Student: The target is the flagellar FliJ protein from Peptostreptococcaceae: MKYKFKLQKVLDIKEKMEESKKAEINSINIDIQNLNRELENLIRVREYKKYELTQTMQEGIPISLLRFEENLVTSIDIKICKVKEAIFLLEERLKEKMKEYSQLAKEKKALEKLKERDLQKFKEYEKKEEDKFIDQIVTFKTIASN

The starting design is a 67-residue minibinder: MSAEEKKKAIRDYRDKLINLGKDHDELLKKAKESKDPKEKEALMKDAKEVSEIINVLIEMYLDLLSQ

Predicted complex (target, then binder):
């Protein structure tokens, strides 16, 4: 009478897993965006400090101040390298999560196609049973009239 | 998934795979017998879709058995 997909619970699980993976991918993308923004800011600060140091050297400065300023630029360079490494690791993790998402989407799609085929077979069965019932009524009326 | 739900899913996968296999065989037989090129193409396309579903379901079935 009513159509029930026997693998519906499995399909529901795959849908939940797909949604969870998509949320994870979105979170990683946000983290990468934030790190790229931080990287751009660090590069701007470094370039400004290099320019400022070049101007100061033309005016003459004590060696101790020059070494302090160079150490600041070096510290910024170290932070830039660390941010670049973090971005690389997140991008590799994103690739892994995208592969997992693609597999879940493939599995969900196969179950959805199977469900659609089963529904069509059920509708065809119902129509055949209705046609048989109508044919029985018509046959009965014909026999009773004769 | 409980142990009983897993057993049911295993049986349901097996039943679906058996029926899909029969569907695939029937579609190929009808395609071989068809004299209408458009009907033959539609039957072969449907057979290909069934084959793809079978392959993915086999993967999920084997993965479920391995748990």
């Amino acid at each position: 009478m009513k159509y029930k997909f026997k693998l519906q619970k499995v399909l529901d699980i795959k849908e939940k897993m797909e949604e969870s993976k998509k949320a994870e991918i979105n979170s990683i993308n946000i983290d990468i965006q934030n790190l790229n923004r931080e990287l751009e800011n660090l590069i701007r600060v470094r370039e400004y400090k290099k320019y400022e140091l070049t101007q100061t050297m033309q005016e003459g400065i004590p060696i101790s101040l020059l070494r302090f300023e160079e150490n600041l630029v070096t510290s910024i360079d170290i932070k830039i390298c660390k941010v670049k490494e973090a971005i690389f690791l997140l991008e590799e993790r994103l690739k892994e999560k995208m592969k997992e998402y693609s597999q879940l989407a493939k599995e969900k799609k196969a179950l959805e196609k199977l469900k659609e085929r089963d529904l069509q077979k059920f509708k065809e069965y119902e129509k055949k049973e209705e046609d048989k019932f109508i044919d029985q009524i018509v046959t009965f009326k014909t026999i009773a009239s004769n | 998934m409980s142990a009983e739900e897993k057993k049911k899913a295993i049986r349901d996968y097996r039943d679906k795979l058996i029926n899909l296999g029969k569907d695939h065989d029937e579609l190929l037989k009808k395609a071989k017998e068809s004299k209408d090129p458009k009907e033959k193409e539609a039957l072969m396309k449907d057979a290909k879709e069934v084959s793809e579903i079978i392959n993915v379901l086999i993967e999920m079935y084997l993965d479920l058995l391995s748990q």

How does it sit on the target?

Tutor: Every structure here is a prediction, and effects on binding are computed from the modelled interfaces, not measured. Two binder helices meet a mostly helical site. On the first, binder Asp12 and Tyr13 lie against Leu7 in a target loop, while binder Lys16 and Leu20 rest on target Leu114. On the second, binder Glu49, Ile53, Val56 and Met60 follow the target from Lys106 to Lys113. Several salt bridges complete the interface.

Student: The first mutant changes the binder's lysine 8 to glutamate, aspartate 12 to proline and methionine 60 to tyrosine. What happens?

Tutor: It is predicted to be very harmful, leaving no reliable docking. In the parent sequence, Asp12 meets target Lys6 and Leu7, and Met60 meets target Glu107 and Leu111. Proline may disrupt the first helix and tyrosine may fit poorly, but their effects cannot be separated.

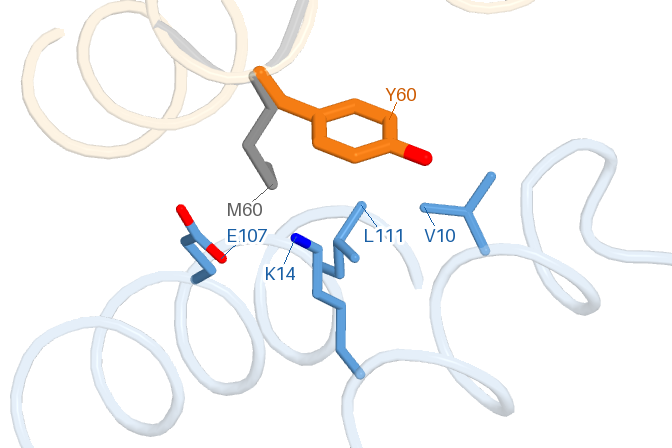
Methionine 60 to tyrosine, overlaid on the parent pose near target Val10, Lys14, Glu107 and Leu111, with the old side chain gray, the new one orange and target residues blue. The close-ups each come from a single predicted structure, whose polar contacts are dashed; only those that persist from model to model count as bonds in the text.

Student: What about leucine 20 to tryptophan, aspartate 46 to glutamate and valine 56 to tyrosine?

Tutor: Computed binding goes down sharply, and the binder's placement becomes uncertain. Binder Leu20 normally sits against target Leu114, and binder Val56 against target Ala110, where large rings may lack room. Lengthening binder Asp46 could also disturb its salt bridge to target Arg117.

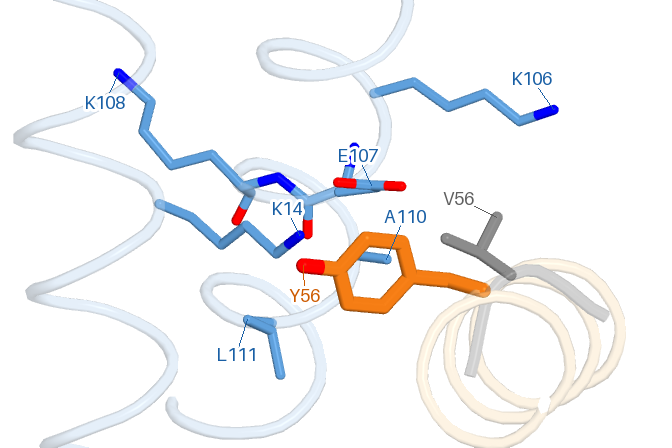
Valine 56 to tyrosine, overlaid on the parent pose near target Lys106, Glu107 and Ala110.

Student: And leucine 27 to isoleucine, leucine 57 to phenylalanine and glutamate 59 to aspartate?

Tutor: Together they are predicted to be strongly deleterious, with no dependable complex. Binder Glu59 pairs with target Lys106, which the shorter aspartate might not reach. Both leucines only graze the target, so their contacts explain little.

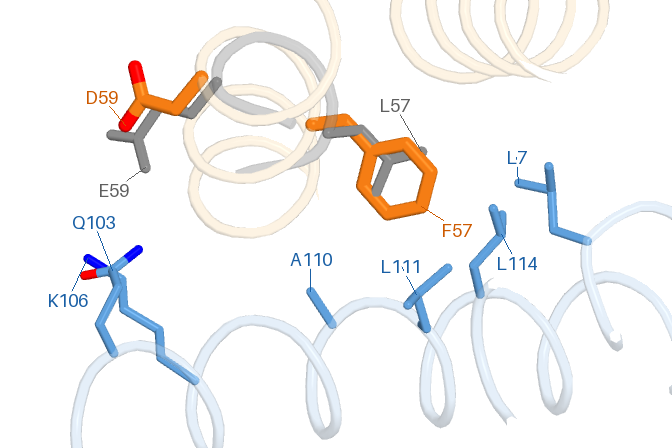
Leucine 57 to phenylalanine and glutamate 59 to aspartate, with target Lys106, Ala110, Leu111 and Leu114.

Student: How do aspartate 12 to tryptophan, aspartate 23 to glutamate and leucine 57 to tryptophan fare?

Tutor: They are predicted to be very harmful, and no clear pose emerges. The tryptophans may crowd the target near Leu7 and Leu114, while lengthening binder Asp23 could misalign its salt bridge with target Lys121.

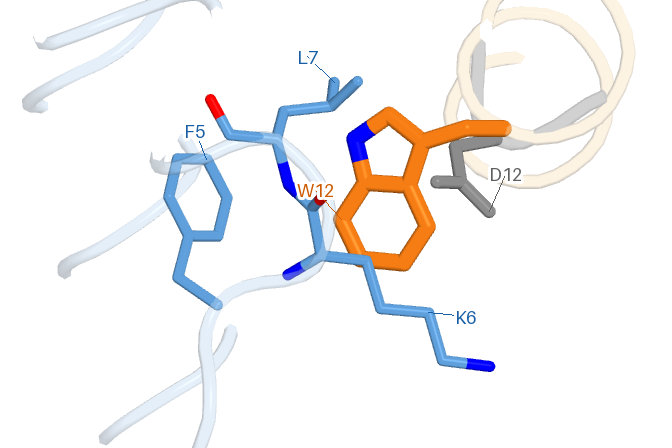
Aspartate 12 to tryptophan, overlaid on the parent pose near target Phe5, Lys6 and Leu7.

Student: What does methionine 60 to tryptophan do alone?

Tutor: Computed binding goes down steeply, and the docking is no longer trustworthy. Flexible methionine can mould itself to target Leu111 and the carbon stem of Glu107. A rigid double ring probably cannot fit the same space.

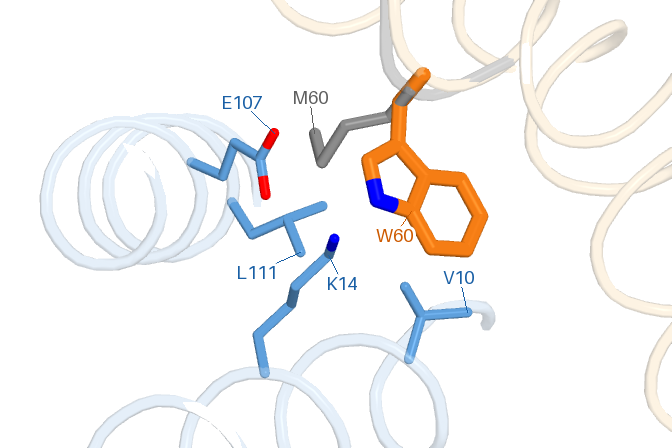
Methionine 60 to tryptophan, with target Val10, Lys14, Glu107 and Leu111.

Student: What of aspartate 23 to glutamine, valine 50 to tyrosine and valine 56 to aspartate?

Tutor: This mutant is predicted to be highly deleterious and has no settled placement. Glutamine removes the charge that pairs with target Lys121, and tyrosine adds bulk near target Arg117. Aspartate brings a negative charge to where valine meets target Glu107 and Ala110. Any of these could contribute.

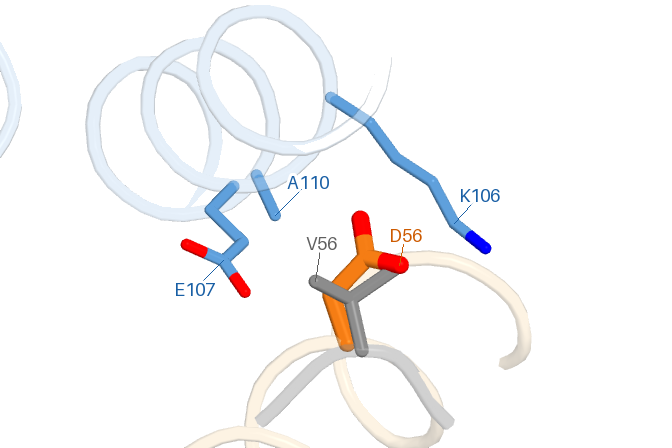
Valine 56 to aspartate, overlaid on the parent pose near target Lys106, Glu107 and Ala110.

Student: Suppose the edits are glutamate 5 to isoleucine, tyrosine 13 to glutamine and glutamate 49 to aspartate?

Tutor: Computed binding goes far down, without a credible pose. Isoleucine cannot keep the salt bridge to target Lys9, glutamine lacks the ring that covers target Leu7, and aspartate offers less length to lay along target Lys113. These losses may add up.

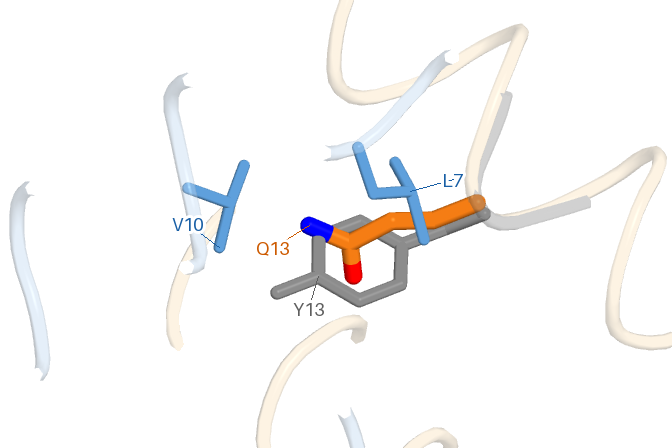
Tyrosine 13 to glutamine, with target Leu7 and Val10.

Student: And glutamate 5 to aspartate, lysine 8 to arginine and methionine 60 to glutamate?

Tutor: That set is predicted to be severely harmful, leaving the arrangement unresolved. The first two edits preserve charge near target Lys9 and Lys6. The third puts an acid beside the target's acidic Glu107 and nonpolar Leu111, a plausible culprit, though it is not isolated here.

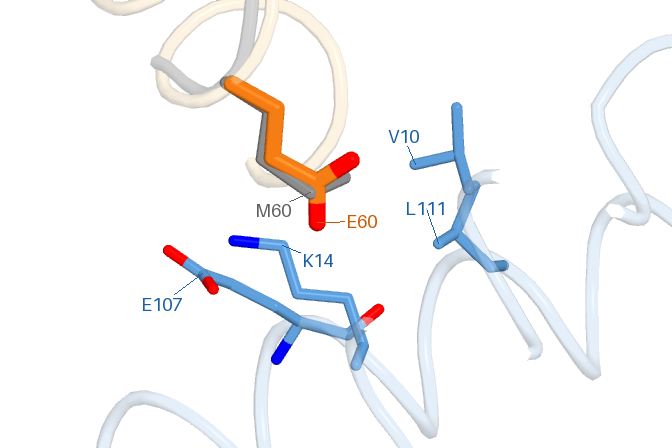
Methionine 60 to glutamate, overlaid on the parent pose near target Glu107 and Leu111.

Student: What follows from lysine 16 to glutamine, leucine 27 to arginine and isoleucine 53 to asparagine?

Tutor: Computed binding goes down. The binder adopts a different pose, in which none of the new residues keeps a steady hold on the target. Losing binder Lys16's salt bridge to target Asp118, or binder Ile53's nonpolar contact with target Lys113, may encourage the move.

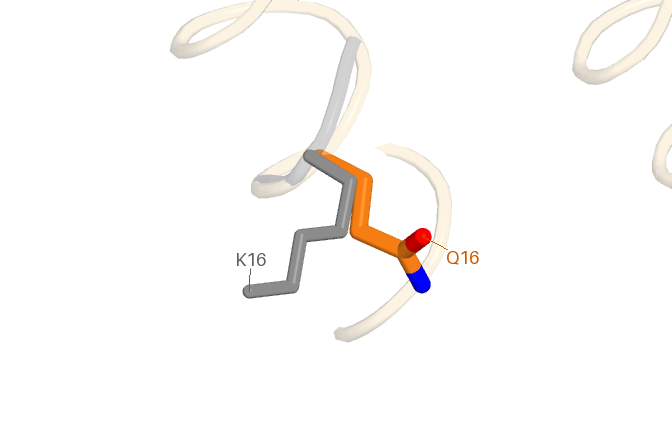
Lysine 16 to glutamine, with the old binder overlaid on the new pose and no target residue close enough to draw.

Student: How about just leucine 20 to methionine?

Tutor: It is predicted to be strongly deleterious, and the binder cannot be placed with confidence. Both residues are hydrophobic, so leucine's branched shape may matter against target Leu114. That contact alone hardly explains so large a loss.

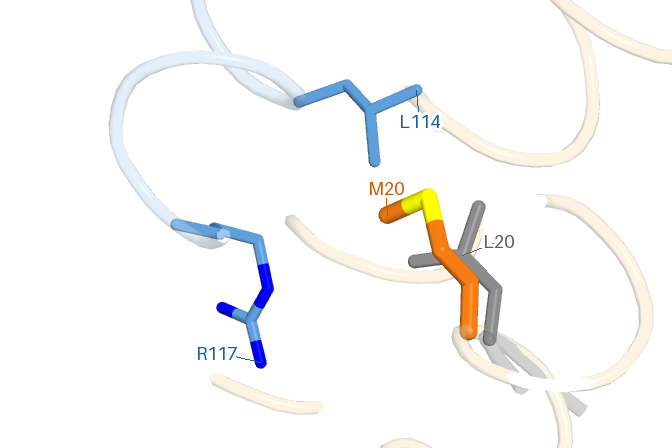
Leucine 20 to methionine, overlaid on the parent pose near target Leu114 and Arg117.

Student: And just tyrosine 13 to phenylalanine?

Tutor: This edit is predicted to be helpful. The ring, on the first helix, stays against target Leu7 and now also engages target Val10. Removing the polar hydroxyl probably lets it settle more comfortably among these nonpolar side chains. This mutant becomes the parent sequence.

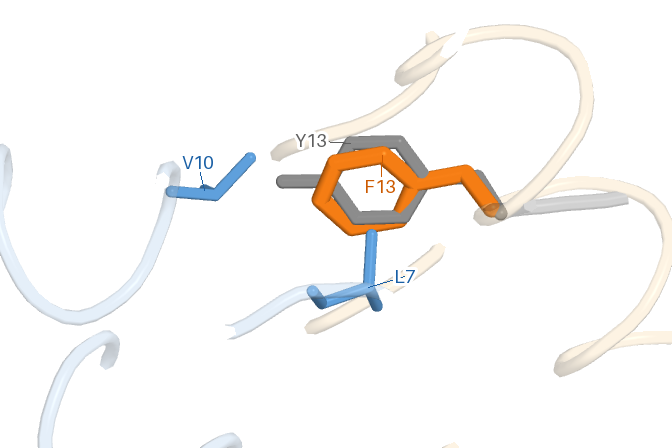
Tyrosine 13 to phenylalanine, with target Leu7 and Val10.

Student: On that parent sequence, what do lysine 16 to phenylalanine, tyrosine 61 to arginine and aspartate 63 to asparagine do?

Tutor: Computed binding goes up. Binder Phe16 gives up lysine's salt bridge to target Asp118, but still lies against that residue and Leu114, and now reaches target Phe5 and Leu7. Elsewhere, binder Met1 gains contact with target Ile13 and binder Leu57 settles against target Leu114, while binder Glu59 loses its bridge to target Lys106.

A ring spanning the target's loop and helix is a likely explanation, since binder Arg61 makes no lasting contact and binder Asn63 only brushes target Glu107. Still, no mutant isolates it. All three edits join Phe13 in the parent sequence.

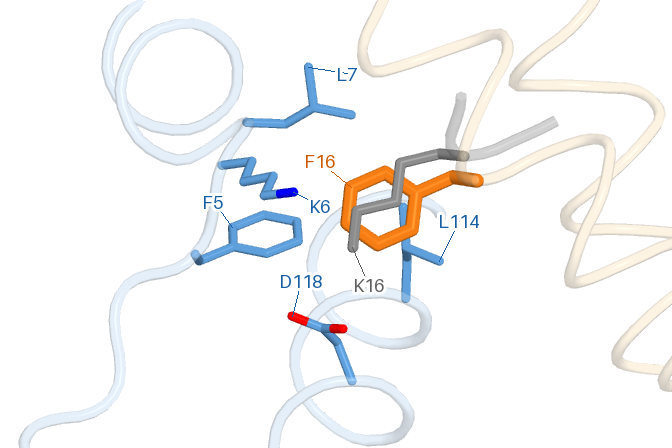
Lysine 16 to phenylalanine, with target Phe5, Lys6, Leu7, Leu114 and Asp118.

Student: What does reversing a charge with glutamate 49 to lysine do?

Tutor: It is predicted to be neutral. Glutamate lies along target Lys113 and pairs with target Arg117, whereas lysine holds neither. Binder Glu59 regains its bridge to target Lys106, which may compensate. The parent sequence keeps Glu49.

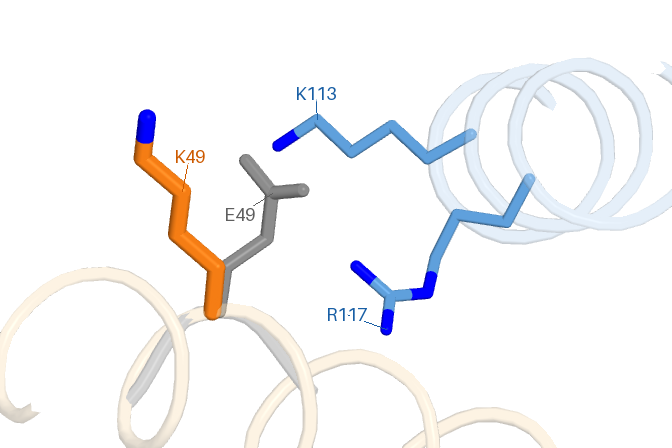
Glutamate 49 to lysine, with target Lys113 and Arg117.

Student: What about phenylalanine 13 to histidine, phenylalanine 16 to methionine and glutamate 49 to leucine?

Tutor: The combination is predicted to be harmful. Binder His13 merely skims target Leu7 and loses Val10, while binder Met16 keeps target Leu7 and Leu114 but loses Phe5 and Asp118. Binder Leu49 retains target Lys113 without the bridge to Arg117. New contacts elsewhere, including a bridge from binder Asp23 to target Arg117, apparently fail to offset the thinner packing around the loop.

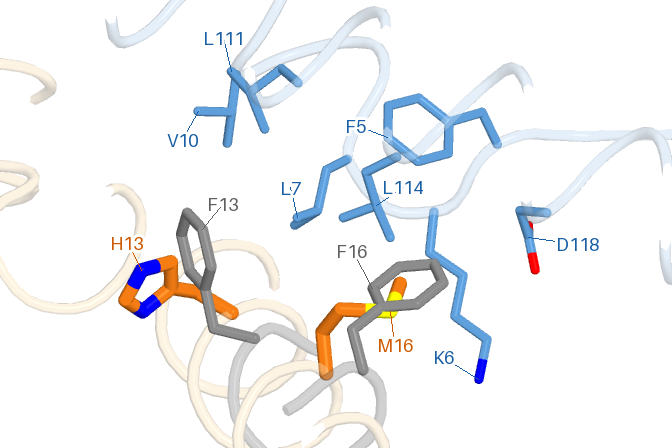
Phenylalanine 16 to methionine and phenylalanine 13 to histidine, with target Phe5, Leu7, Val10 and Leu114.

Student: And phenylalanine 13 to lysine by itself?

Tutor: Computed binding goes down heavily. The binder shifts to another pose, where Lys13 has no consistent target partner. The patch formed by target Leu7 and Val10 presumably suits a nonpolar ring far better than a charge that needs water around it.

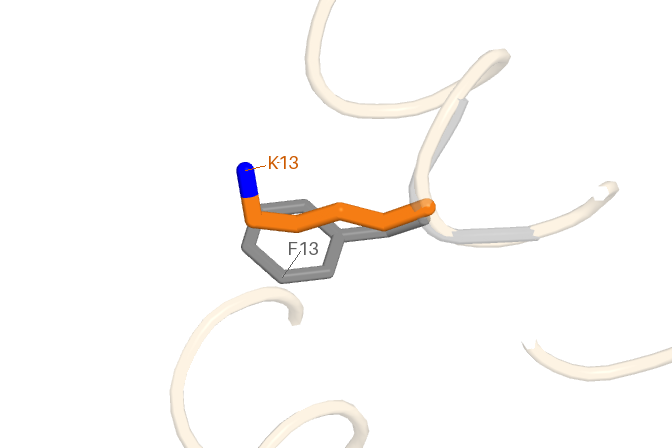
Phenylalanine 13 to lysine, with the old binder overlaid on the new pose and no target residue near enough to show.

Student: How does the mutant with aspartate 12 to histidine, aspartate 23 to valine and leucine 57 to phenylalanine fare?

Tutor: It is predicted to be very deleterious, with no convincing docking. Histidine alters the surface facing target Lys6 and Leu7, valine cannot pair with target Lys121, and phenylalanine may crowd target Leu114. Each mutant with a ring at binder position 57 fares badly, but always alongside other edits.

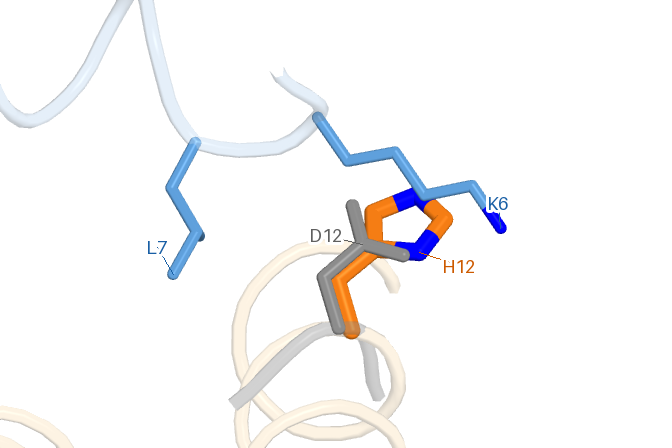
Aspartate 12 to histidine, overlaid on the parent pose near target Lys6 and Leu7.

Student: What happens with methionine 60 to isoleucine?

Tutor: The edit is predicted to be harmless, with no clear gain. Isoleucine keeps target Glu107 and Leu111 but loses Lys14. Meanwhile binder Phe13 and Leu57 reach target Leu111, and binder Glu59 pairs with target Lys106. A compact aliphatic residue seems to fit where tryptophan does not. The parent sequence retains Met60.

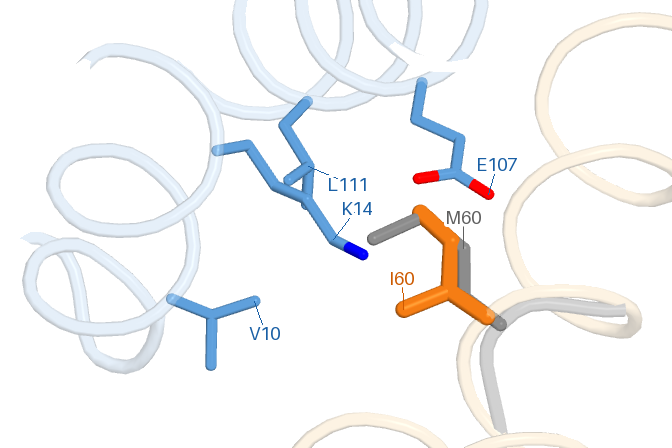
Methionine 60 to isoleucine, with target Val10, Lys14, Glu107 and Leu111.

Student: And phenylalanine 16 to tyrosine, glutamate 26 to aspartate and asparagine 55 to valine?

Tutor: Computed binding stays about level. Binder Tyr16 preserves the ring's contacts and adds hydrogen bonds to target Asp118 and the backbone of target Lys6. Binder positions 26 and 55 make no steady contact before or after. The cost of stripping water from the hydroxyl, or binder Glu59's lost hydrogen bond to target Gln103, may cancel any gain. These edits are not kept.

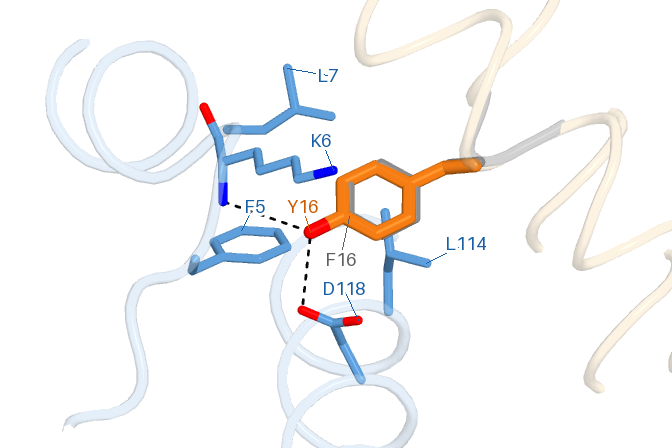
Phenylalanine 16 to tyrosine, with target Phe5, Lys6, Leu7, Leu114 and Asp118.

Student: Which design comes out best overall?

Tutor: The one carrying tyrosine 13 to phenylalanine, lysine 16 to phenylalanine, tyrosine 61 to arginine and aspartate 63 to asparagine: MSAEEKKKAIRDFRDFLINLGKDHDELLKKAKESKDPKEKEALMKDAKEVSEIINVLIEMRLNLLSQ

Its predicted binding is far better than the starting design's, and its interface is modelled with confidence.

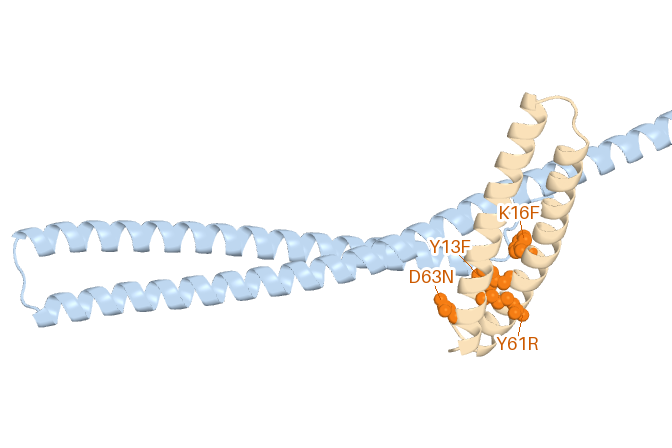
The whole final complex, with the target pale blue, the binder pale orange and side chains that differ from the start as orange spheres.

Student: So what does this target want from a binder?

Tutor: The predictions favor aromatic rings on the first helix: phenylalanine at binder position 13 against target Leu7 and Val10, and phenylalanine or tyrosine at binder position 16 across target Phe5, Leu7 and Leu114. They also favor binder Leu20 against target Leu114, and methionine or isoleucine at binder position 60 against target Leu111.

More tentatively, since the evidence comes from combined edits, they favor keeping binder Asp12, the aliphatic Ile53, Val56 and Leu57, and the acids at positions 5, 23 and 46 that pair with target Lys9, Lys121 and Arg117. The salt bridge from binder Glu49 appears dispensable. The clearest things to avoid in the binder are lysine at 13, methionine at 20 and tryptophan at 60, with bulky rings at 56 and 57 also suspect.